Scientist: The target is a four helix bundle protein from a Gemmatimonadaceae bacterium, with this sequence: MEIWQRAHAMAMDVHRASGRMRGATHVSLRNQLVRAAMSVPTNIVEGRAQRTEPDFRRFLGYAVASLDEVEYHLIVARDIKAMKDPDFRSLLAQVTLIRKQTHALIKKLKPAATSQKSR

The starting minibinder is: MSELEERFERLLEAVRNDESEGELERLAEEFAEEARREARDRRELSRTFEEYQRRFYEEFLADIEDASDNEDIAKVLLYRASRRVLEAL

Computed backbone of the complex, before any changes:
């Protein structure tokens, strides 16, 4: 299964889990979670359409940032009891796998040319 | 060994043998369905999944940075199958 397919499946699972996040006090969290989850596959797909490997790599960086947002929102949702443990565990496992595979792909792609950058 | 235990051990074996993602998915779904068939109610099923998910973690010590791709893939497949079966109840 390709990374964007896993990201799509994760986003759909987030959408379903968000329907179980009851209560008016959770609307903002639910909306932020859904938005972040949809950004992951969106950035991967948009990155694949880029003409260069550095540009593709940049969009995969955006996807990783969105994955970090999803993870944070999941932790909050679990801690304030807006999300039940089975949903939390399943979604966290998906986020973790997608992040690992996305980083592996980033490492395979050419970075943008820079004269003085190093980490 | 119970039928559920046998299915769990088959899944672990498939992970160790680096079997395909399609086979891992089939085994995870068969495990979750057997657990549903054996459970008396949703509460018992949930406890069963928690126990086997803990055992899966301990078997592979599935830290992201140390886990093989197949171990991470199987964890996702097991957790998704378990959640889907629970949701259907």
């Amino acid at each position: 299964m390709e990374i964007w397919q896993r990201a799509h499946a994760m986003a759909m699972d987030v959408h379903r889990a968000s329907g179980r996040m009851r209560g008016a006090t959770h609307v903002s969290l639910r909306n932020q979670l859904v938005r972040a989850a949809m950004s992951v596959p969106t950035n991967i797909v948009e990155g694949r359409a880029q003409r260069t490997e550095p540009d593709f790599r940049r969009f995969l960086g955006y996807a990783v940032a969105s994955l970090d947002e999803v993870e944070y929102h999941l932790i909050v949702a679990r801690d304030i009891k807006a999300m039940k443990d089975p949903d939390f565990r399943s979604l966290l496992a998906q986020v973790t796998l997608i992040r690992k595979q996305t980083h592996a792909l980033i490492k395979k792609l050419k970075p943008a040319a820079t004269s003085q950058k190093s980490r | 060994m119970s039928e559920l235990e046998e299915r769990f051990e088959r899944l672990l074996e498939a992970v160790r043998n680096d079997e395909s993602e399609g086979e891992l998915e089939r085994l995870a779904e068969e495990f979750a369905e057997e657990a549903r068939r054996e459970a008396r109610d949703r509460r018992e099923l949930s406890r069963t999944f928690e126990e086997y998910q803990r055992r899966f973690y301990e078997e592979f010590l599935a830290d992201i940075e140390d886990a093989s791709d197949n171990e991470d893939i199987a964890k996702v497949l097991l957790y998704r199958a378990s959640r889907r079966v629970l949701e259907a109840l």

Colleague: All structures and binding effects here are model predictions, so experiments might show something different.

Scientist: Would the binder bind better or worse after changing its Glu50 to Ile?

Colleague: Far worse, by prediction. Glu50, on the binder's third helix, lies near the target's Asp85. Removing that like charge might seem helpful, but the variant has no reliable docked structure, and the contacts don't explain why.

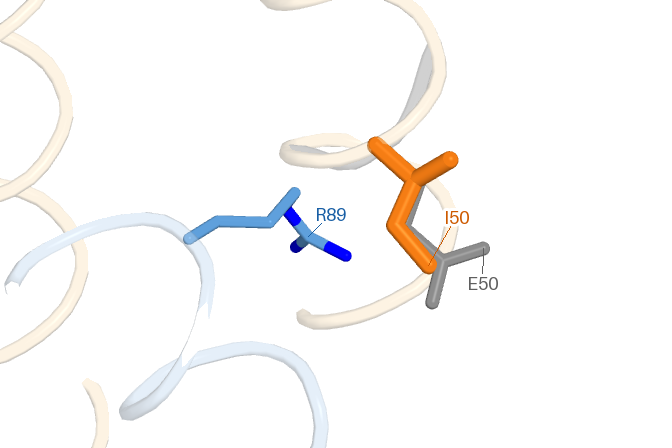
Glu50 to Ile, overlaid on the earlier pose near target Arg89, with the old side chain gray, the new one orange and the target blue. Dashes in these pictures mark polar contacts in a single prediction; a bond that most other predictions lack is treated as absent in the text.

Scientist: Would the Glu21 to Arg variant bind less well than the template, our best design so far?

Colleague: Yes, much less well in the model. Glu21, on the second helix, forms a salt bridge with the target's Arg6. Reversing its charge probably turns attraction into repulsion, and no convincing pose emerges.

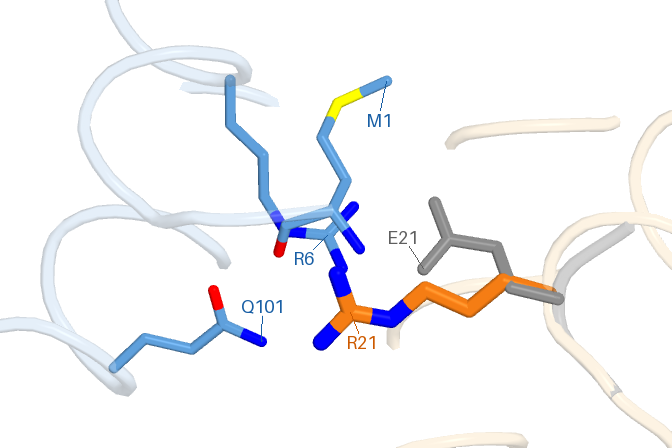
Glu21 to Arg, overlaid on the earlier pose, with target Met1, Arg6 and Gln101.

Scientist: Verdict on Tyr79 to Met?

Colleague: Predicted to be strongly detrimental. Tyr79, on the fourth helix, rests against the target's Arg89, Ser90 and Ala93. With Met, the binder's placement becomes uncertain. A thin, flexible chain may be a poor substitute for a broad ring and its hydroxyl.

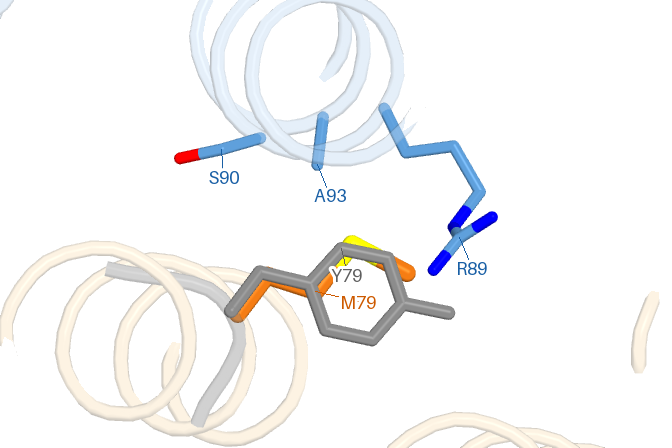
Tyr79 to Met, with target Arg89, Ser90 and Ala93.

Scientist: How would you classify binding with both Ile64 to Leu and Ile73 to Leu?

Colleague: The prediction is decreased binding. Ile64, in a loop, touches the target's Thr96, and its backbone hydrogen bonds to Lys100. Ile73, on the fourth helix, lies against the target's Arg6 and Leu97. The variant doesn't dock convincingly. Leu branches differently, which could spoil the fit, but neither edit can be singled out.

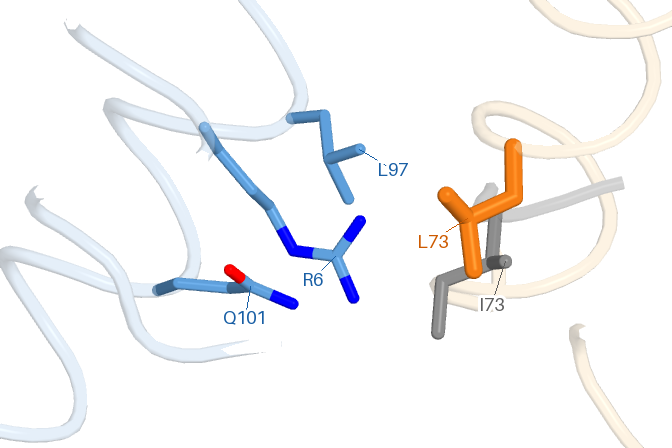
Ile73 to Leu, with target Arg6, Leu97 and Gln101.

Scientist: What does Gln53 to Glu do to the interaction?

Colleague: It is expected to tighten it, and this becomes the template. Gln53, on the third helix, only grazes the target's Arg89, while Glu forms a salt bridge with it, plausibly explaining the gain. Elsewhere, the binder's Glu50 no longer sits close to the target's Asp85, and its Leu86 loses contact with the target's Pro86.

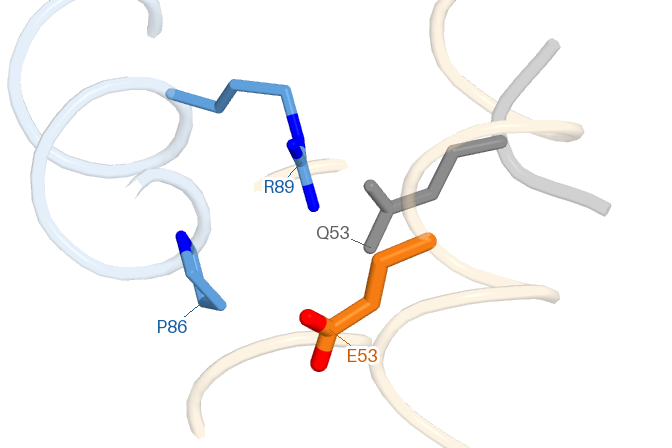
Gln53 to Glu, with target Pro86 and Arg89.

Scientist: Better or worse after Glu50 to Asp?

Colleague: Better, the model says, so Asp50 is carried forward. In the template, Glu50 leans on the target's Pro86, while the shorter Asp just brushes Pro86 and Arg89. The binder's Asp72 also gains contact with the target's Ala93. Given the Ile result, a small acid may suit this position, though these light contacts don't settle why.

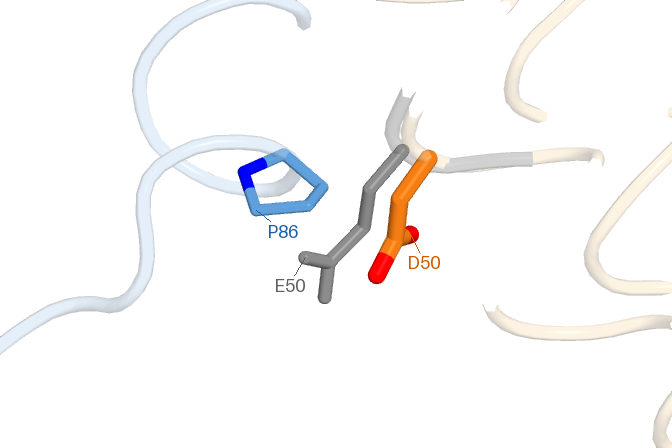
Glu50 to Asp, with target Pro86.

Scientist: Would the Asp72 to Leu variant bind less well than the template?

Colleague: No, it is predicted to bind far better, and it takes over as the template. Asp72, on the fourth helix, touches the target's Ala93 and Thr96 and forms a salt bridge with Lys100. Leu gives up the bridge, keeps the other contacts and reaches Leu97. The binder's Ile64 also settles against the target's Leu92 and Thr96, although its Arg83 approaches the like-charged Arg20. Covering this largely nonpolar patch seems worth more than the ion pair.

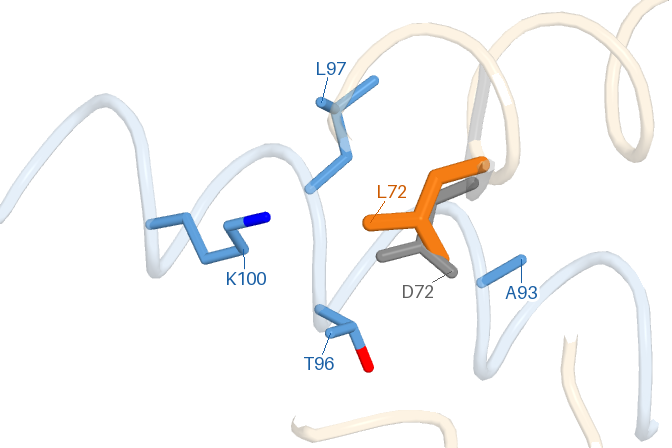
Asp72 to Leu, with target Ala93, Thr96, Leu97 and Lys100.

Scientist: What's the verdict on Asp69 to Thr?

Colleague: Very detrimental, as modelled. Asp69, on the fourth helix, rests on the target's Leu97, forms a salt bridge with Lys100 and hydrogen bonds to Gln101. Thr makes only faint contact with Leu97 and Gln101. The binder's Leu72 and the backbone of its Glu65 now engage Lys100, but that apparently can't replace what the carboxylate provides.

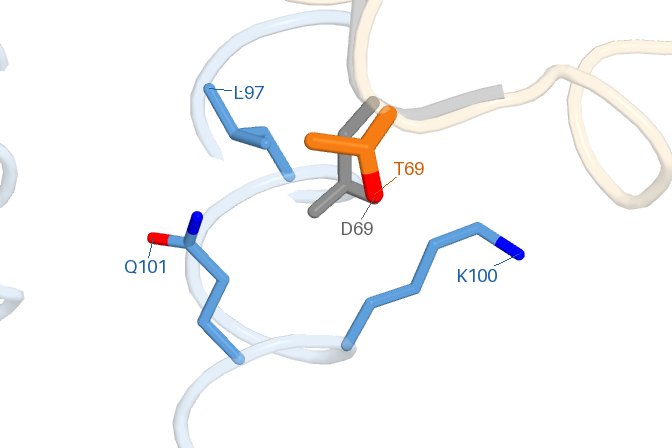
Asp69 to Thr, with target Leu97, Lys100 and Gln101.

Scientist: With Glu53 to Leu and Asp69 to Gln together, is binding increased, decreased or unchanged?

Colleague: Greatly decreased, according to the prediction. In this template Glu53 only skims the target's Pro86, while Asp69 holds Leu97, Lys100 and Gln101. Neither replacement keeps a stable contact, the binder shifts, and its Glu87 loses a salt bridge with the target's Arg20. Removing acids near basic target residues may be the cause, but the blame can't be divided.

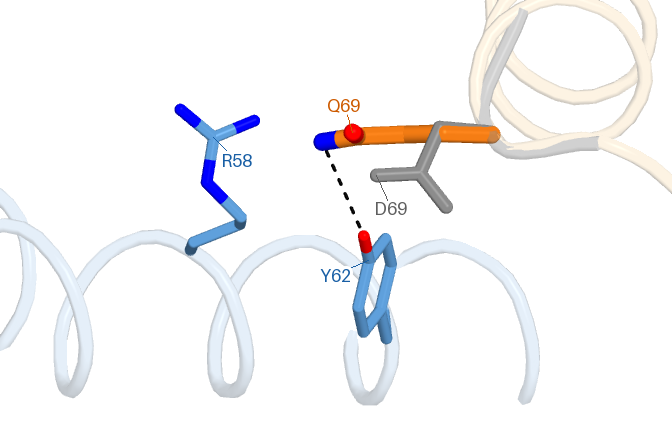
Asp69 to Gln, with the old binder overlaid on the new pose and target Arg58 and Tyr62 drawn.

Scientist: Tell me what Asp69 to Glu does to the interaction.

Colleague: Nothing notable. The predicted interaction holds, and the template keeps Asp69. Glu retains the contact with the target's Leu97 and the hydrogen bond to Gln101, but not the Lys100 bridge. The binder's Leu72 and Glu65 backbone pick up Lys100, and its Ile64 reaches Ala93. Compared with Thr, this suggests that an acid able to reach Gln101 matters more than that particular bridge.

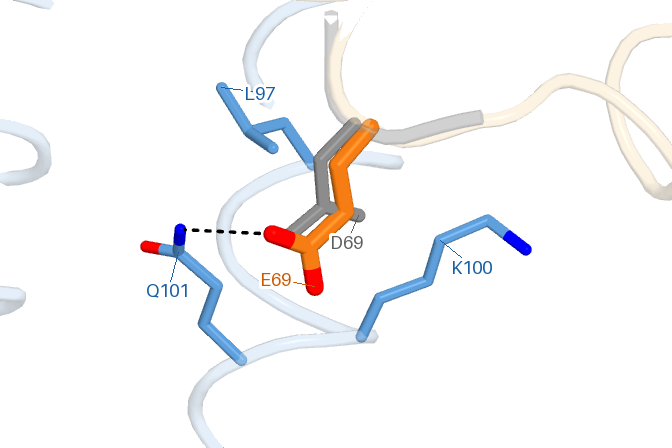
Asp69 to Glu, with target Leu97, Lys100 and Gln101.

Scientist: Would binding be better or worse after Leu72 to Trp?

Colleague: Much worse, the model suggests. Leu72 nestles against the target's Ala93, Thr96 and Leu97, whereas the Trp variant finds no dependable pose. Its large, rigid ring system is probably too bulky for the space.

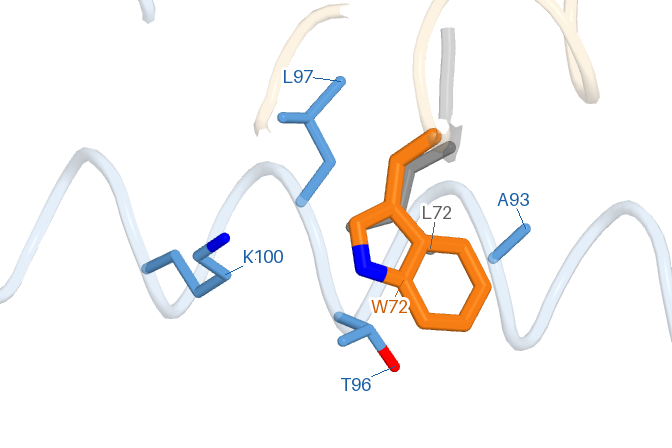
Leu72 to Trp, with target Ala93, Thr96, Leu97 and Lys100.

Scientist: Would Leu72 to Ala leave it binding less well than the template?

Colleague: Yes, far less well by prediction. Of the patch Leu covers, Ala only just reaches Leu97. The binder's Ile64 comes off the target's Leu92, and its Lys75 and Val76 come off Ala93, although its Arg80 gains packing against Asp13. Position 72 seems to need a medium-sized hydrophobic side chain, which also supports the neighbouring contacts.

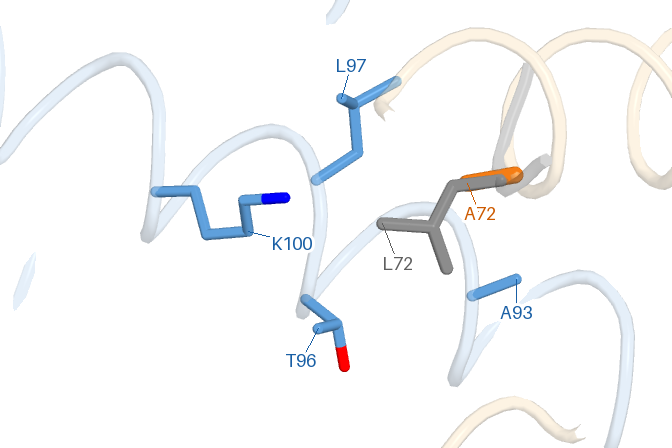
Leu72 to Ala, with target Ala93, Thr96, Leu97 and Lys100.

Scientist: Verdict on Glu21 to Arg, this time in the current template?

Colleague: Again heavily detrimental in the model. The salt bridge with the target's Arg6 gives way to positive charges side by side, supporting the idea of repulsion. The binder's Asp69 also loses its hydrogen bond to the target's Gln101, and its Val76 loses contact with Ala93.

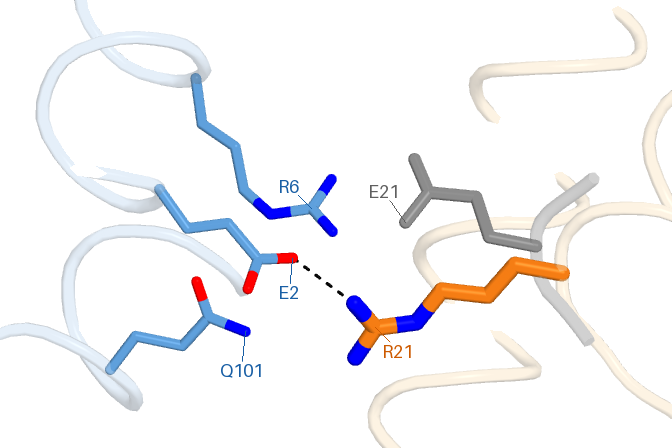
Glu21 to Arg, with target Glu2, Arg6 and Gln101.

Scientist: Classify the combined effect of Ile73 to Met and Glu87 to Asp.

Colleague: Predicted binding is about unchanged, and the template stays. Met touches the target's Arg6 and Leu97 more lightly than Ile does. At binder position 87, on the fourth helix, the shorter Asp loses the salt bridge with the target's Arg20 and finds no lasting partner. That bridge looks dispensable, though the edits aren't tested separately.

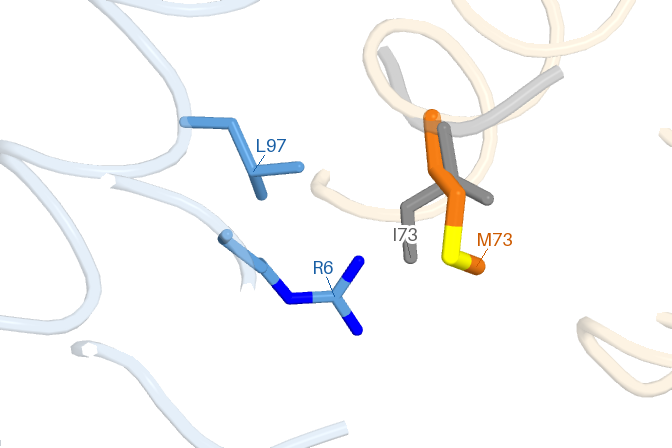
Ile73 to Met, with target Arg6 and Leu97.

Scientist: What does Glu53 to Arg do to the interaction?

Colleague: It is expected to loosen it greatly. Arg lies against the target's Pro86, which Glu hardly touches, while the binder's Lys75 loses contact with Ala93. Those contacts alone don't explain such a drop. A positive charge near the target's Arg89 may be unfavorable, which would fit the earlier gain with Glu.

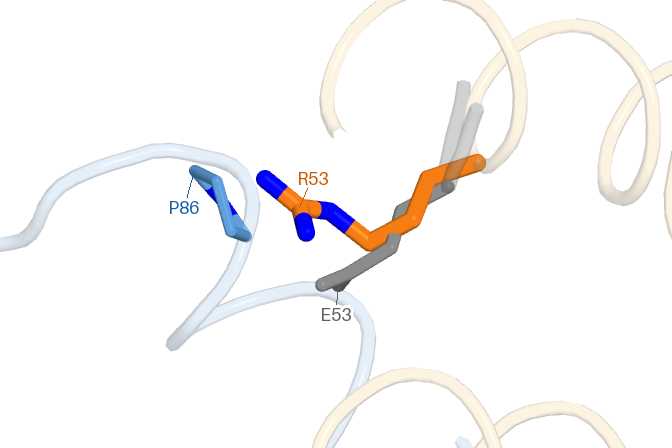
Glu53 to Arg, with target Pro86.

Scientist: Better or worse after Lys75 to His together with Val76 to Ile?

Colleague: Better, by prediction, and both edits are kept. On the fourth helix, Lys75 rests on the target's Ala93, while His lightly touches Arg89, Ser90 and Ala93. Ile76 keeps Val's contacts with the target's Ala93 and Gln94, and the binder's Glu87 loses its bridge to Arg20. Less positive charge near Arg89 could help, as could Ile's extra carbon, but neither edit can take the credit alone.

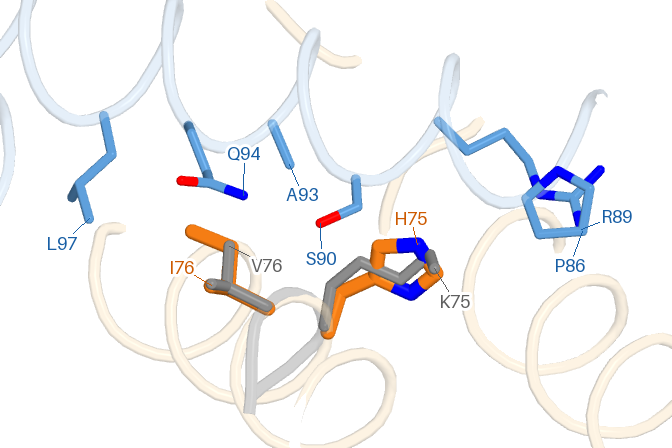
Val76 to Ile and Lys75 to His, with target Pro86, Arg89, Ser90, Ala93, Gln94 and Leu97.

Scientist: Which design is best overall?

Colleague: That last variant, which carries Asp50, Glu53, Leu72, His75 and Ile76. It is predicted to bind far better than the start, with a confidently modelled interface. Its sequence is: MSELEERFERLLEAVRNDESEGELERLAEEFAEEARREARDRRELSRTFDEYERRFYEEFLADIEDASDNELIAHILLYRASRRVLEAL

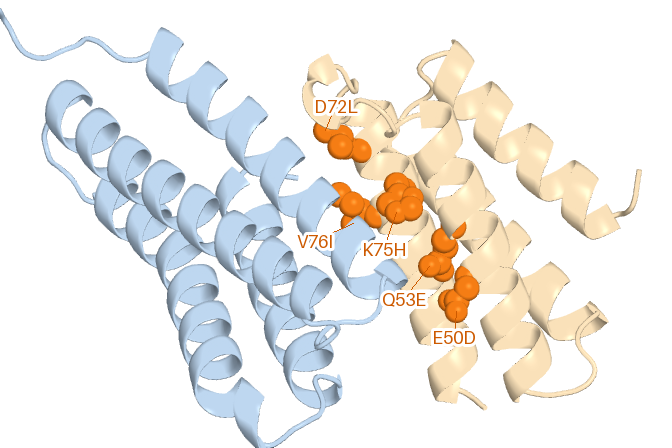
The final complex, with the target pale blue, the binder pale orange and side chains that differ from the start as orange spheres.

Scientist: So what does this target want from a binder?

Colleague: The predictions favor a snug hydrophobic centre over the target's Leu92, Ala93, Thr96 and Leu97, supplied by the binder's Ile64, Leu72, Ile73 and Ile76. Position 72 is the clearest case, with Leu well ahead of Asp, Ala and Trp.

Around that centre, they favor acids near the target's basic residues: Glu21 facing Arg6, Asp or Glu at 69 beside Lys100 and Gln101, and Asp50 and Glu53 near Pro86 and Arg89. They also favor keeping Tyr79, which in the final model lies against the target's Pro86, Asp87 and Ser90 and hydrogen bonds to Arg20 and Asp87. The binder's Arg80 pairs with the target's Asp13, and its Arg54 and Tyr57 rest on Arg89, though no variant tests those positions.

The predictions argue against Arg at 21 or 53, Ile at 50, Thr at 69, Met at 79, and Leu at 64 and 73 together. They don't reward every salt bridge, either: the one from binder position 87 appears optional, and the one from position 72 is worth trading for well-fitted hydrophobic packing.